# Nanobody mutations against A-type ATP synthase subunit F

The target is A-type ATP synthase subunit F from a Micrarchaeota archaeon.

Target sequence: MAEKIAVIGDSPIATGFRMAGVPDVFVVERGQAFEDLLKKIIENPEYGIVIVNEAYMKDIDWRLKKKISSIAHPVVIGVPAFSGEVEEGESINALIKRALGFDVSKK

Starting nanobody, numbered sequentially along the chain: QVQLVESGGGLVQAGDSLRLSCAASGLTSRILIMGWFRQAPGREREFVASIDYFGDTKYGTDSVKGRFAISRDNAKNTMYLQMNSLKPEDTAVYYCAAKVRYDASDEYDYWGQGTQVTVSS

This is the structural model for those sequences.
Amino acid sequence: MAEKIAVIGDSPIATGFRMAGVPDVFVVERGQAFEDLLKKIIENPEYGIVIVNEAYMKDIDWRLKKKISSIAHPVVIGVPAFSGEVEEGESINALIKRALGFDVSKK
Amino acid sequence: QVQLVESGGGLVQAGDSLRLSCAASGLTSRILIMGWFRQAPGREREFVASIDYFGDTKYGTDSVKGRFAISRDNAKNTMYLQMNSLKPEDTAVYYCAAKVRYDASDEYDYWGQGTQVTVSS
Repeated sequence: MAEKIAVIGDSPIATGFRMAGVPDVFVVERGQAFEDLLKKIIENPEYGIVIVNEAYMKDIDWRLKKKISSIAHPVVIGVPAFSGEVEEGESINALIKRALGFDVSKK
Repeated sequence: QVQLVESGGGLVQAGDSLRLSCAASGLTSRILIMGWFRQAPGREREFVASIDYFGDTKYGTDSVKGRFAISRDNAKNTMYLQMNSLKPEDTAVYYCAAKVRYDASDEYDYWGQGTQVTVSS
């Protein structure tokens, strides 16, 4: 598979995945800005996996949520935000493993 | 720290073309929006054009839209401004700007030092 991974989230998540070697990391604020960027990224056929801050997903339009759950490509995977604690770099590999492992549940 | 370096400016004759480049370095995330601004002596800084990571463009005036073309190369973190049919009124210092966070503001986070474009009649 030559498809890319995109990461969309706050600065700590983006930095963590960048340090783990994911080049296409995007820093965005929660809300409409996140929703607008997510729409553009899922329409880009280059991305096969889109990793997002799970909390950001709670506020997006229900039609977009339904579309994401029904499409086969890309696979959108939510990862939990850090609970307000700063654990820089220490759990990056764990987050990547969790995101990729949760991908198998998307069917 | 993000740094933006413009190049390609110079002195040309009316009707000539120039291509400006803006190279970005020091990045910790993808640059979402890149833009060109210009400032002529005694005038306020003016928006010329912008392009987002996905290739969507905006132009400041109809005069610019018909003559200038913005583009970017995401792999090289470089933005270009092709300026055709140059007029003396295009004479200005051209600044490159970058927005590295996607938020509701229209403010750019980083600015280059500028490159002079002078169009003689």

All structures and binding effects are computed, not measured, and may be mistaken.

## A104S

If A104S is made in CDR3, predicted binding stays put. Alanine already makes a backbone-mediated hydrogen bond with target E29. Serine keeps it and adds a hydrogen bond to the same residue, which may gain little in competition with water. The starting design remains the current lead.

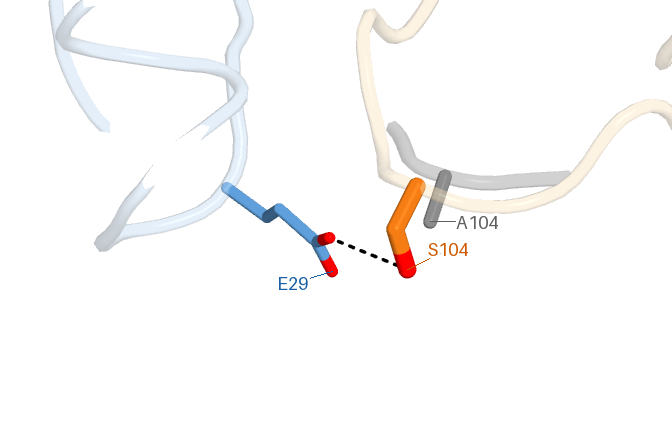
A104S beside target E29, with the old side chain in gray, the new one in orange and target residues in blue. Throughout, dashed lines are the polar contacts of just the one model drawn; the description keeps to bonds found in a majority of the models.

## R101I

Carrying R101I in CDR3, the binder forms a stronger predicted interaction than the current lead. Both side chains rest against target V27. Isoleucine plausibly suits this nonpolar strand residue better than a flexible, charged arginine with no salt-bridge partner. R101I is carried forward.

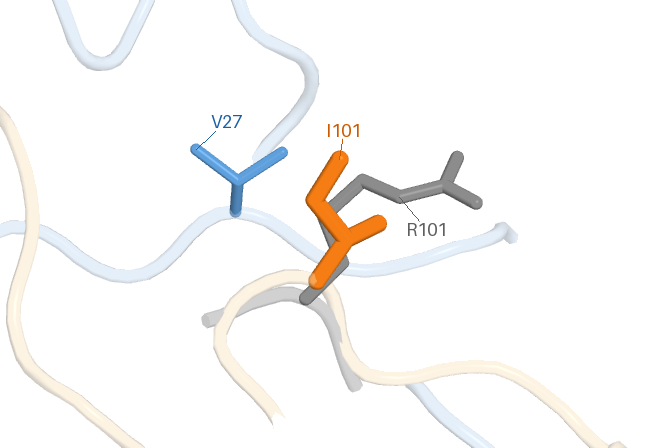
R101I beside target V27.

## Y53P

If the binder takes on Y53P in CDR2, its engagement will likely be impaired. Proline still meets target F26, but the pose shifts. Binder S29 leaves target V25, and binder R30 loses its hydrogen bond to the target P23 backbone and its salt bridge with target D24. Proline may alter the loop while removing a useful aromatic ring. Y53 stays.

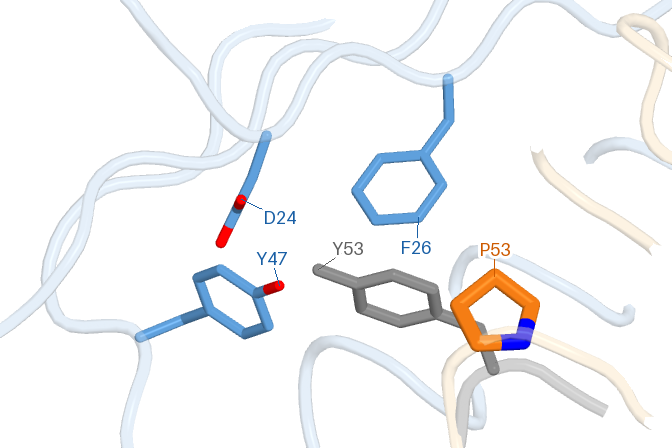
Y53P with target D24, F26 and Y47.

## S29E

With S29E in CDR1, predicted binding suffers. Serine lies against target V25, whereas glutamate contacts target V27. A carboxylate that finds no charged partner is probably a poor match for these valines, and the mutation is dropped.

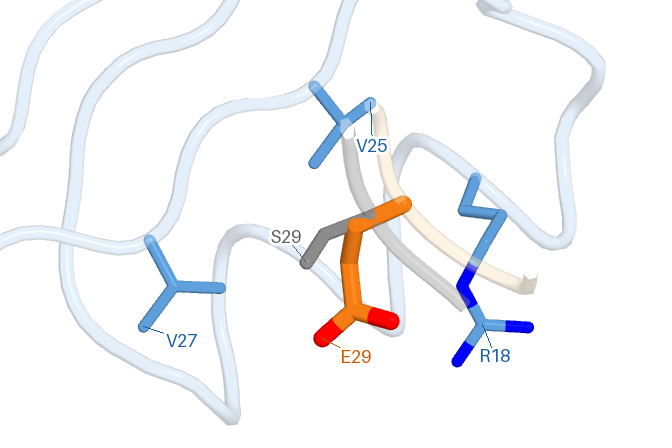
S29E with target R18, V25 and V27.

## A104L

When A104L is tried, modelled binding rises. The backbone-mediated hydrogen bond with target E29 disappears, and leucine instead lies against Q32 and A33 on a target helix. Reaching this surface seems worth more than the bonds that alanine or serine makes to E29. A104L joins R101I in the current lead.

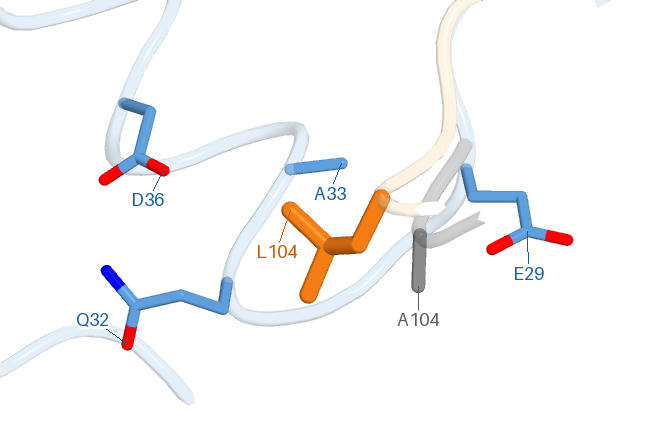
A104L with target E29, Q32, A33 and D36.

## V100H

Owing to V100H in CDR3, the predicted interaction is severely undermined. Valine only grazes target V27, yet the histidine candidate cannot be placed reliably on the target. That faint contact does not explain so large an effect, although valine might support the loop's shape. V100 is kept.

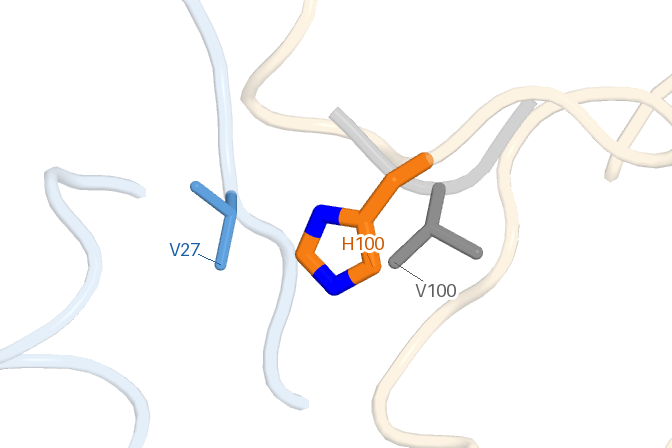
V100H laid onto the current lead's pose, beside target V27.

## R30S

If R30S is made in CDR1, predicted binding goes up. Serine gives up arginine's packing and salt bridge with target D24. It retains the contact with target F26, the hydrogen bond to the target P23 backbone and the main-chain pairing with target V25, and adds a hydrogen bond to the V25 backbone.

Nearby, binder Y53 now lies against target D24, and binder F54 reaches target F26 and Y47. The smaller residue may let CDR2 settle closer, and it removes a positive charge that began near target R18. R30S enters the current lead.

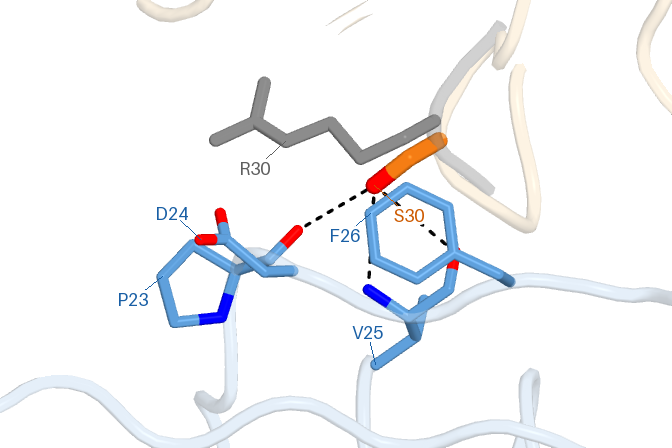
R30S with target P23, D24, V25 and F26.

## L104K

Carrying L104K, the binder forms a predicted interaction that about matches that of the current lead. Lysine keeps the contact with target A33, loses that with target Q32 and forms a salt bridge with target D36. The exchange appears even, suggesting that either long side chain can make use of this helix. L104 stays.

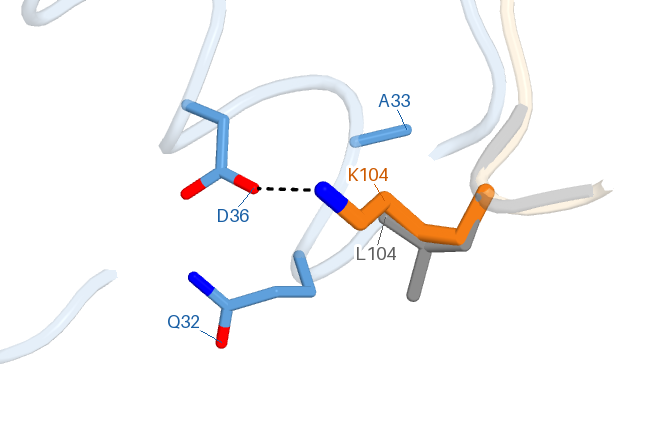
L104K with target Q32, A33 and D36.

## L27E

If the binder takes on L27E in CDR1, its engagement will likely be preserved. Like leucine, glutamate only brushes target R18, so the opposite charges seem too loosely associated to help. Binder S30 gains a hydrogen bond to that arginine without a clear benefit. The mutation is not adopted.

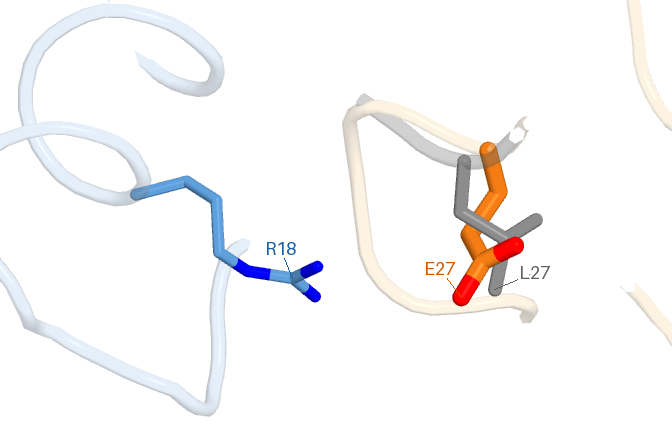
L27E beside target R18.

## Y53D

With Y53D, predicted binding suffers greatly, and the candidate has no dependable binding mode. In the current lead, tyrosine hydrogen-bonds to target D24 and lies against both it and target F26. Aspartate removes the ring and would presumably put a negative charge beside D24. Y53 is retained.

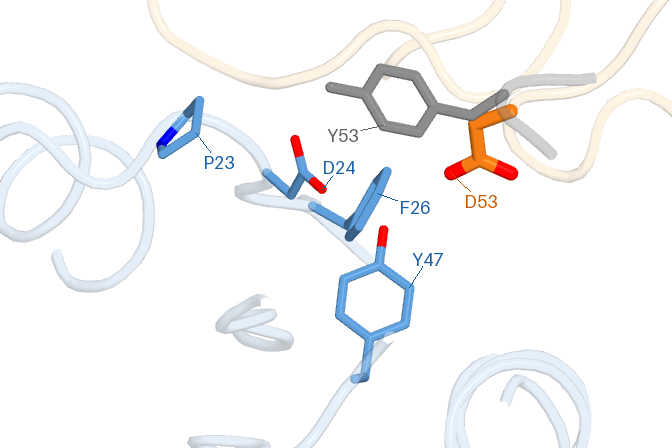
Y53D laid onto the current lead's pose, with target P23, D24, F26 and Y47.

## Y102F

When Y102F is tried in CDR3, modelled binding holds steady. Phenylalanine preserves the main-chain hydrogen bonds with target V27 and E29 and the packing against target V28 and A33, and also reaches target L37. The tyrosine hydroxyl therefore appears dispensable. The current lead is unchanged.

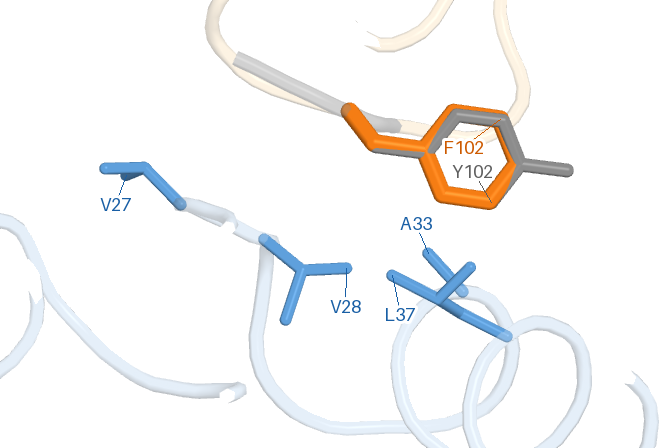
Y102F with target V27, V28, A33 and L37.

## Y53R

As a result of Y53R, the predicted interaction is badly undermined. Arginine could in principle pair with target D24, but no credible complex emerges. Since both charges fare poorly here, the likelier requirement is tyrosine's particular fit against target D24 and F26. The candidate is set aside.

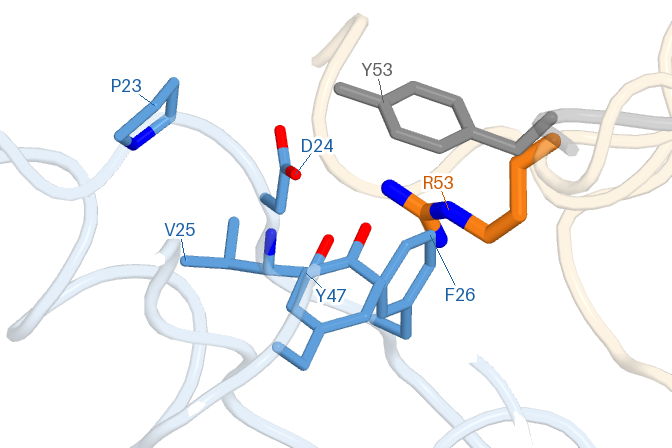
Y53R laid onto the current lead's pose, with target P23, D24, V25, F26 and Y47.

## T28R

If T28R is made in CDR1, predicted binding stays about level. Threonine and arginine alike only skim target A14, T15, R18 and V25. This position probably lies too far out on the rim for added length or charge to matter. T28 remains.

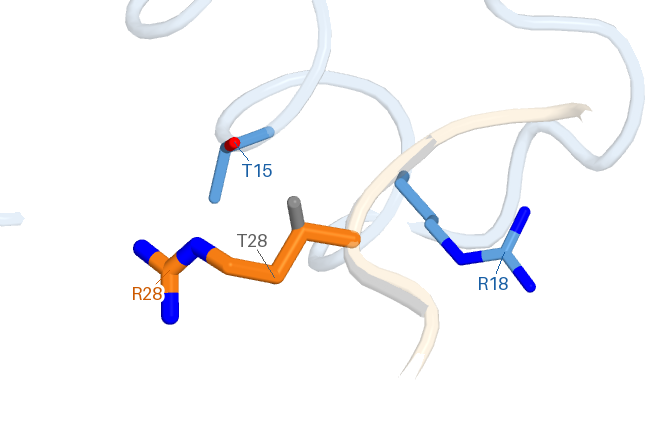
T28R with target T15 and R18.

## S30D

Carrying S30D, the binder forms a far weaker predicted interaction than the current lead. Aspartate gains a salt bridge with target R18 but loses the hydrogen bonds to the target P23 and V25 backbone, including the main-chain pairing, along with the target F26 contact. Unlike a hydroxyl, a carboxylate cannot donate to backbone carbonyls, and the salt bridge seems a poor replacement. S30 stays.

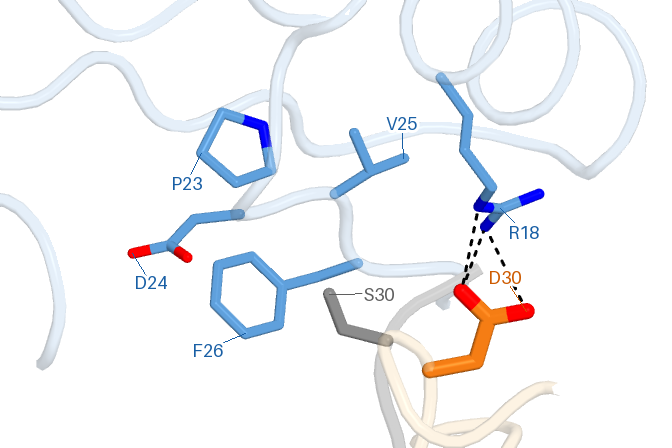
S30D with target R18, P23, D24, V25 and F26.

## V100Y

If the binder takes on V100Y, its engagement will likely be severely impaired. As with histidine, no trustworthy placement is found. Valine's marginal contact with target V27 again offers little explanation, but the two results suggest that bulky rings do not fit this part of CDR3. V100 is retained.

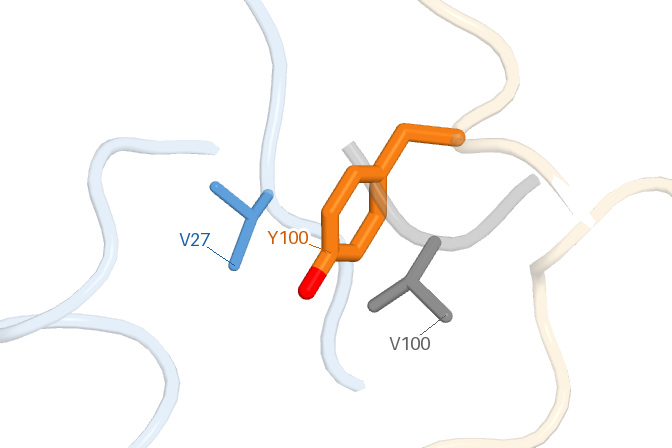
V100Y laid onto the current lead's pose, beside target V27.

## Y102I

With Y102I, predicted binding is essentially unaffected. Isoleucine keeps the main-chain bonds with target V27 and E29 and still meets target V28. It trades target A33 for contacts with target F26 and V27, while binder L32 loses touch with F26. Backbone pairing plus a hydrophobic side chain appears sufficient here. The current lead keeps Y102.

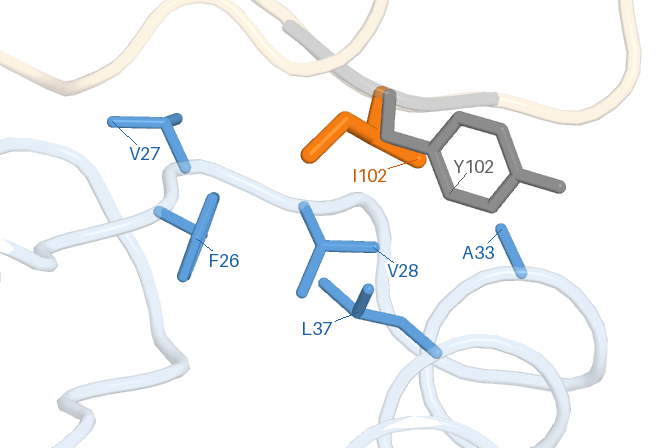
Y102I with target F26, V27, V28, A33 and L37.

## Y53M

When Y53M is tried, modelled binding drops sharply. Methionine still touches target F26 but loses both the hydrogen bond and the packing with target D24, and binder F54 comes away from target F26 and Y47. Hydrophobicity alone seems insufficient, and tyrosine may also help position its neighbor. The mutation is discarded.

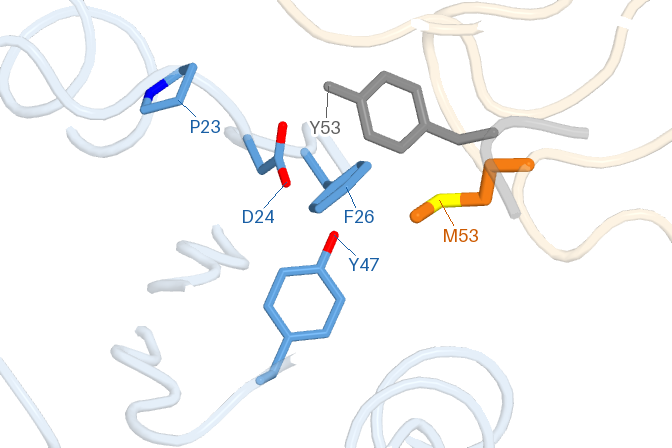
Y53M with target P23, D24, F26 and Y47.

## S30Q

Because of S30Q, the predicted interaction is undermined. Glutamine keeps the target P23 hydrogen bond, the target F26 contact and the main-chain pairing with target V25, but not serine's additional bond to V25. Binder Y53 also loses its hold on target D24, and binder F54 leaves F26. As with arginine, a longer side chain may crowd CDR2. S30 is kept.

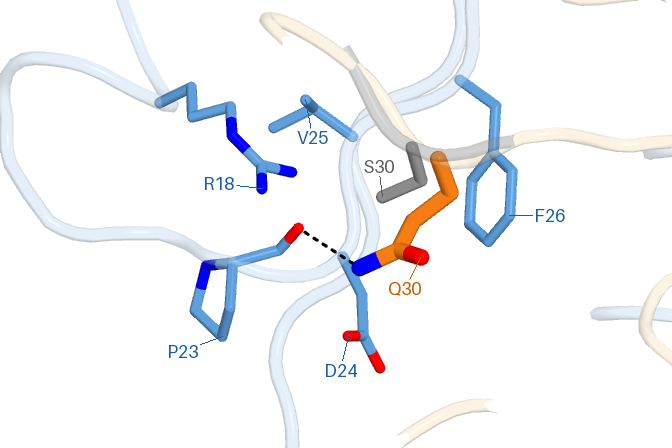
S30Q with target R18, P23, D24, V25 and F26.

## L32F

If L32F is made in CDR1, predicted binding goes down. Leucine contacts both F26 and L37 of the target, whereas phenylalanine keeps only L37. The larger, rigid ring probably fits less well between them, so L32 stays.

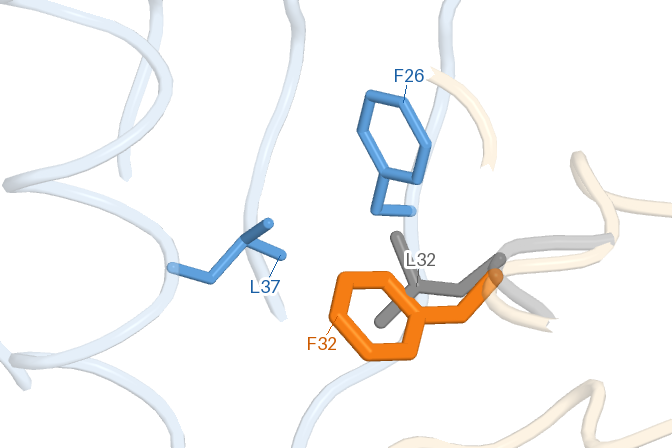
L32F with target F26 and L37.

## Final design and target preferences

The best design carries R30S+R101I+A104L and is predicted to bind far better than the starting nanobody, with a confidently modelled interface.

Final sequence: QVQLVESGGGLVQAGDSLRLSCAASGLTSSILIMGWFRQAPGREREFVASIDYFGDTKYGTDSVKGRFAISRDNAKNTMYLQMNSLKPEDTAVYYCAAKVIYDLSDEYDYWGQGTQVTVSS

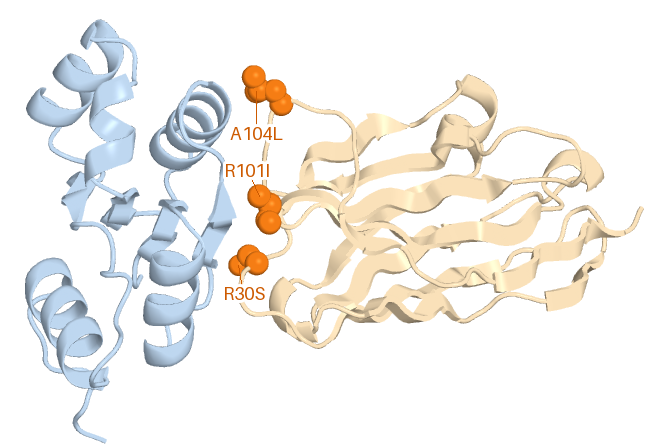
The final complex, with the target in pale blue, the binder in pale orange and side chains that differ from the start as orange spheres.

The predictions favor a binder that pairs its backbone with the target's D24–V28 strand and the adjoining E29, through binder positions 30 and 102, and covers the nearby nonpolar surface. Position 30 does best with small, neutral serine. Position 102 accepts tyrosine, phenylalanine or isoleucine. Binder Y53 is preferred against target D24 and F26, binder L32 against target F26 and L37, and binder I101 against target V27. Position 104 favors a side chain long enough to reach the helix at target A33, either leucine or lysine.

Binder F54 covers target F26, L37, K40, I41 and Y47, and binder D52 and D56 form salt bridges with target K40, although none of these positions was varied. Binder positions 27 and 28 tolerate the charges tried.

The predictions argue against replacing binder Y53, placing bulky rings at binder positions 32 or 100, introducing acids at 29 or 30, or lengthening the side chain at 30. A new salt bridge is not expected to make up for lost backbone pairing and close packing.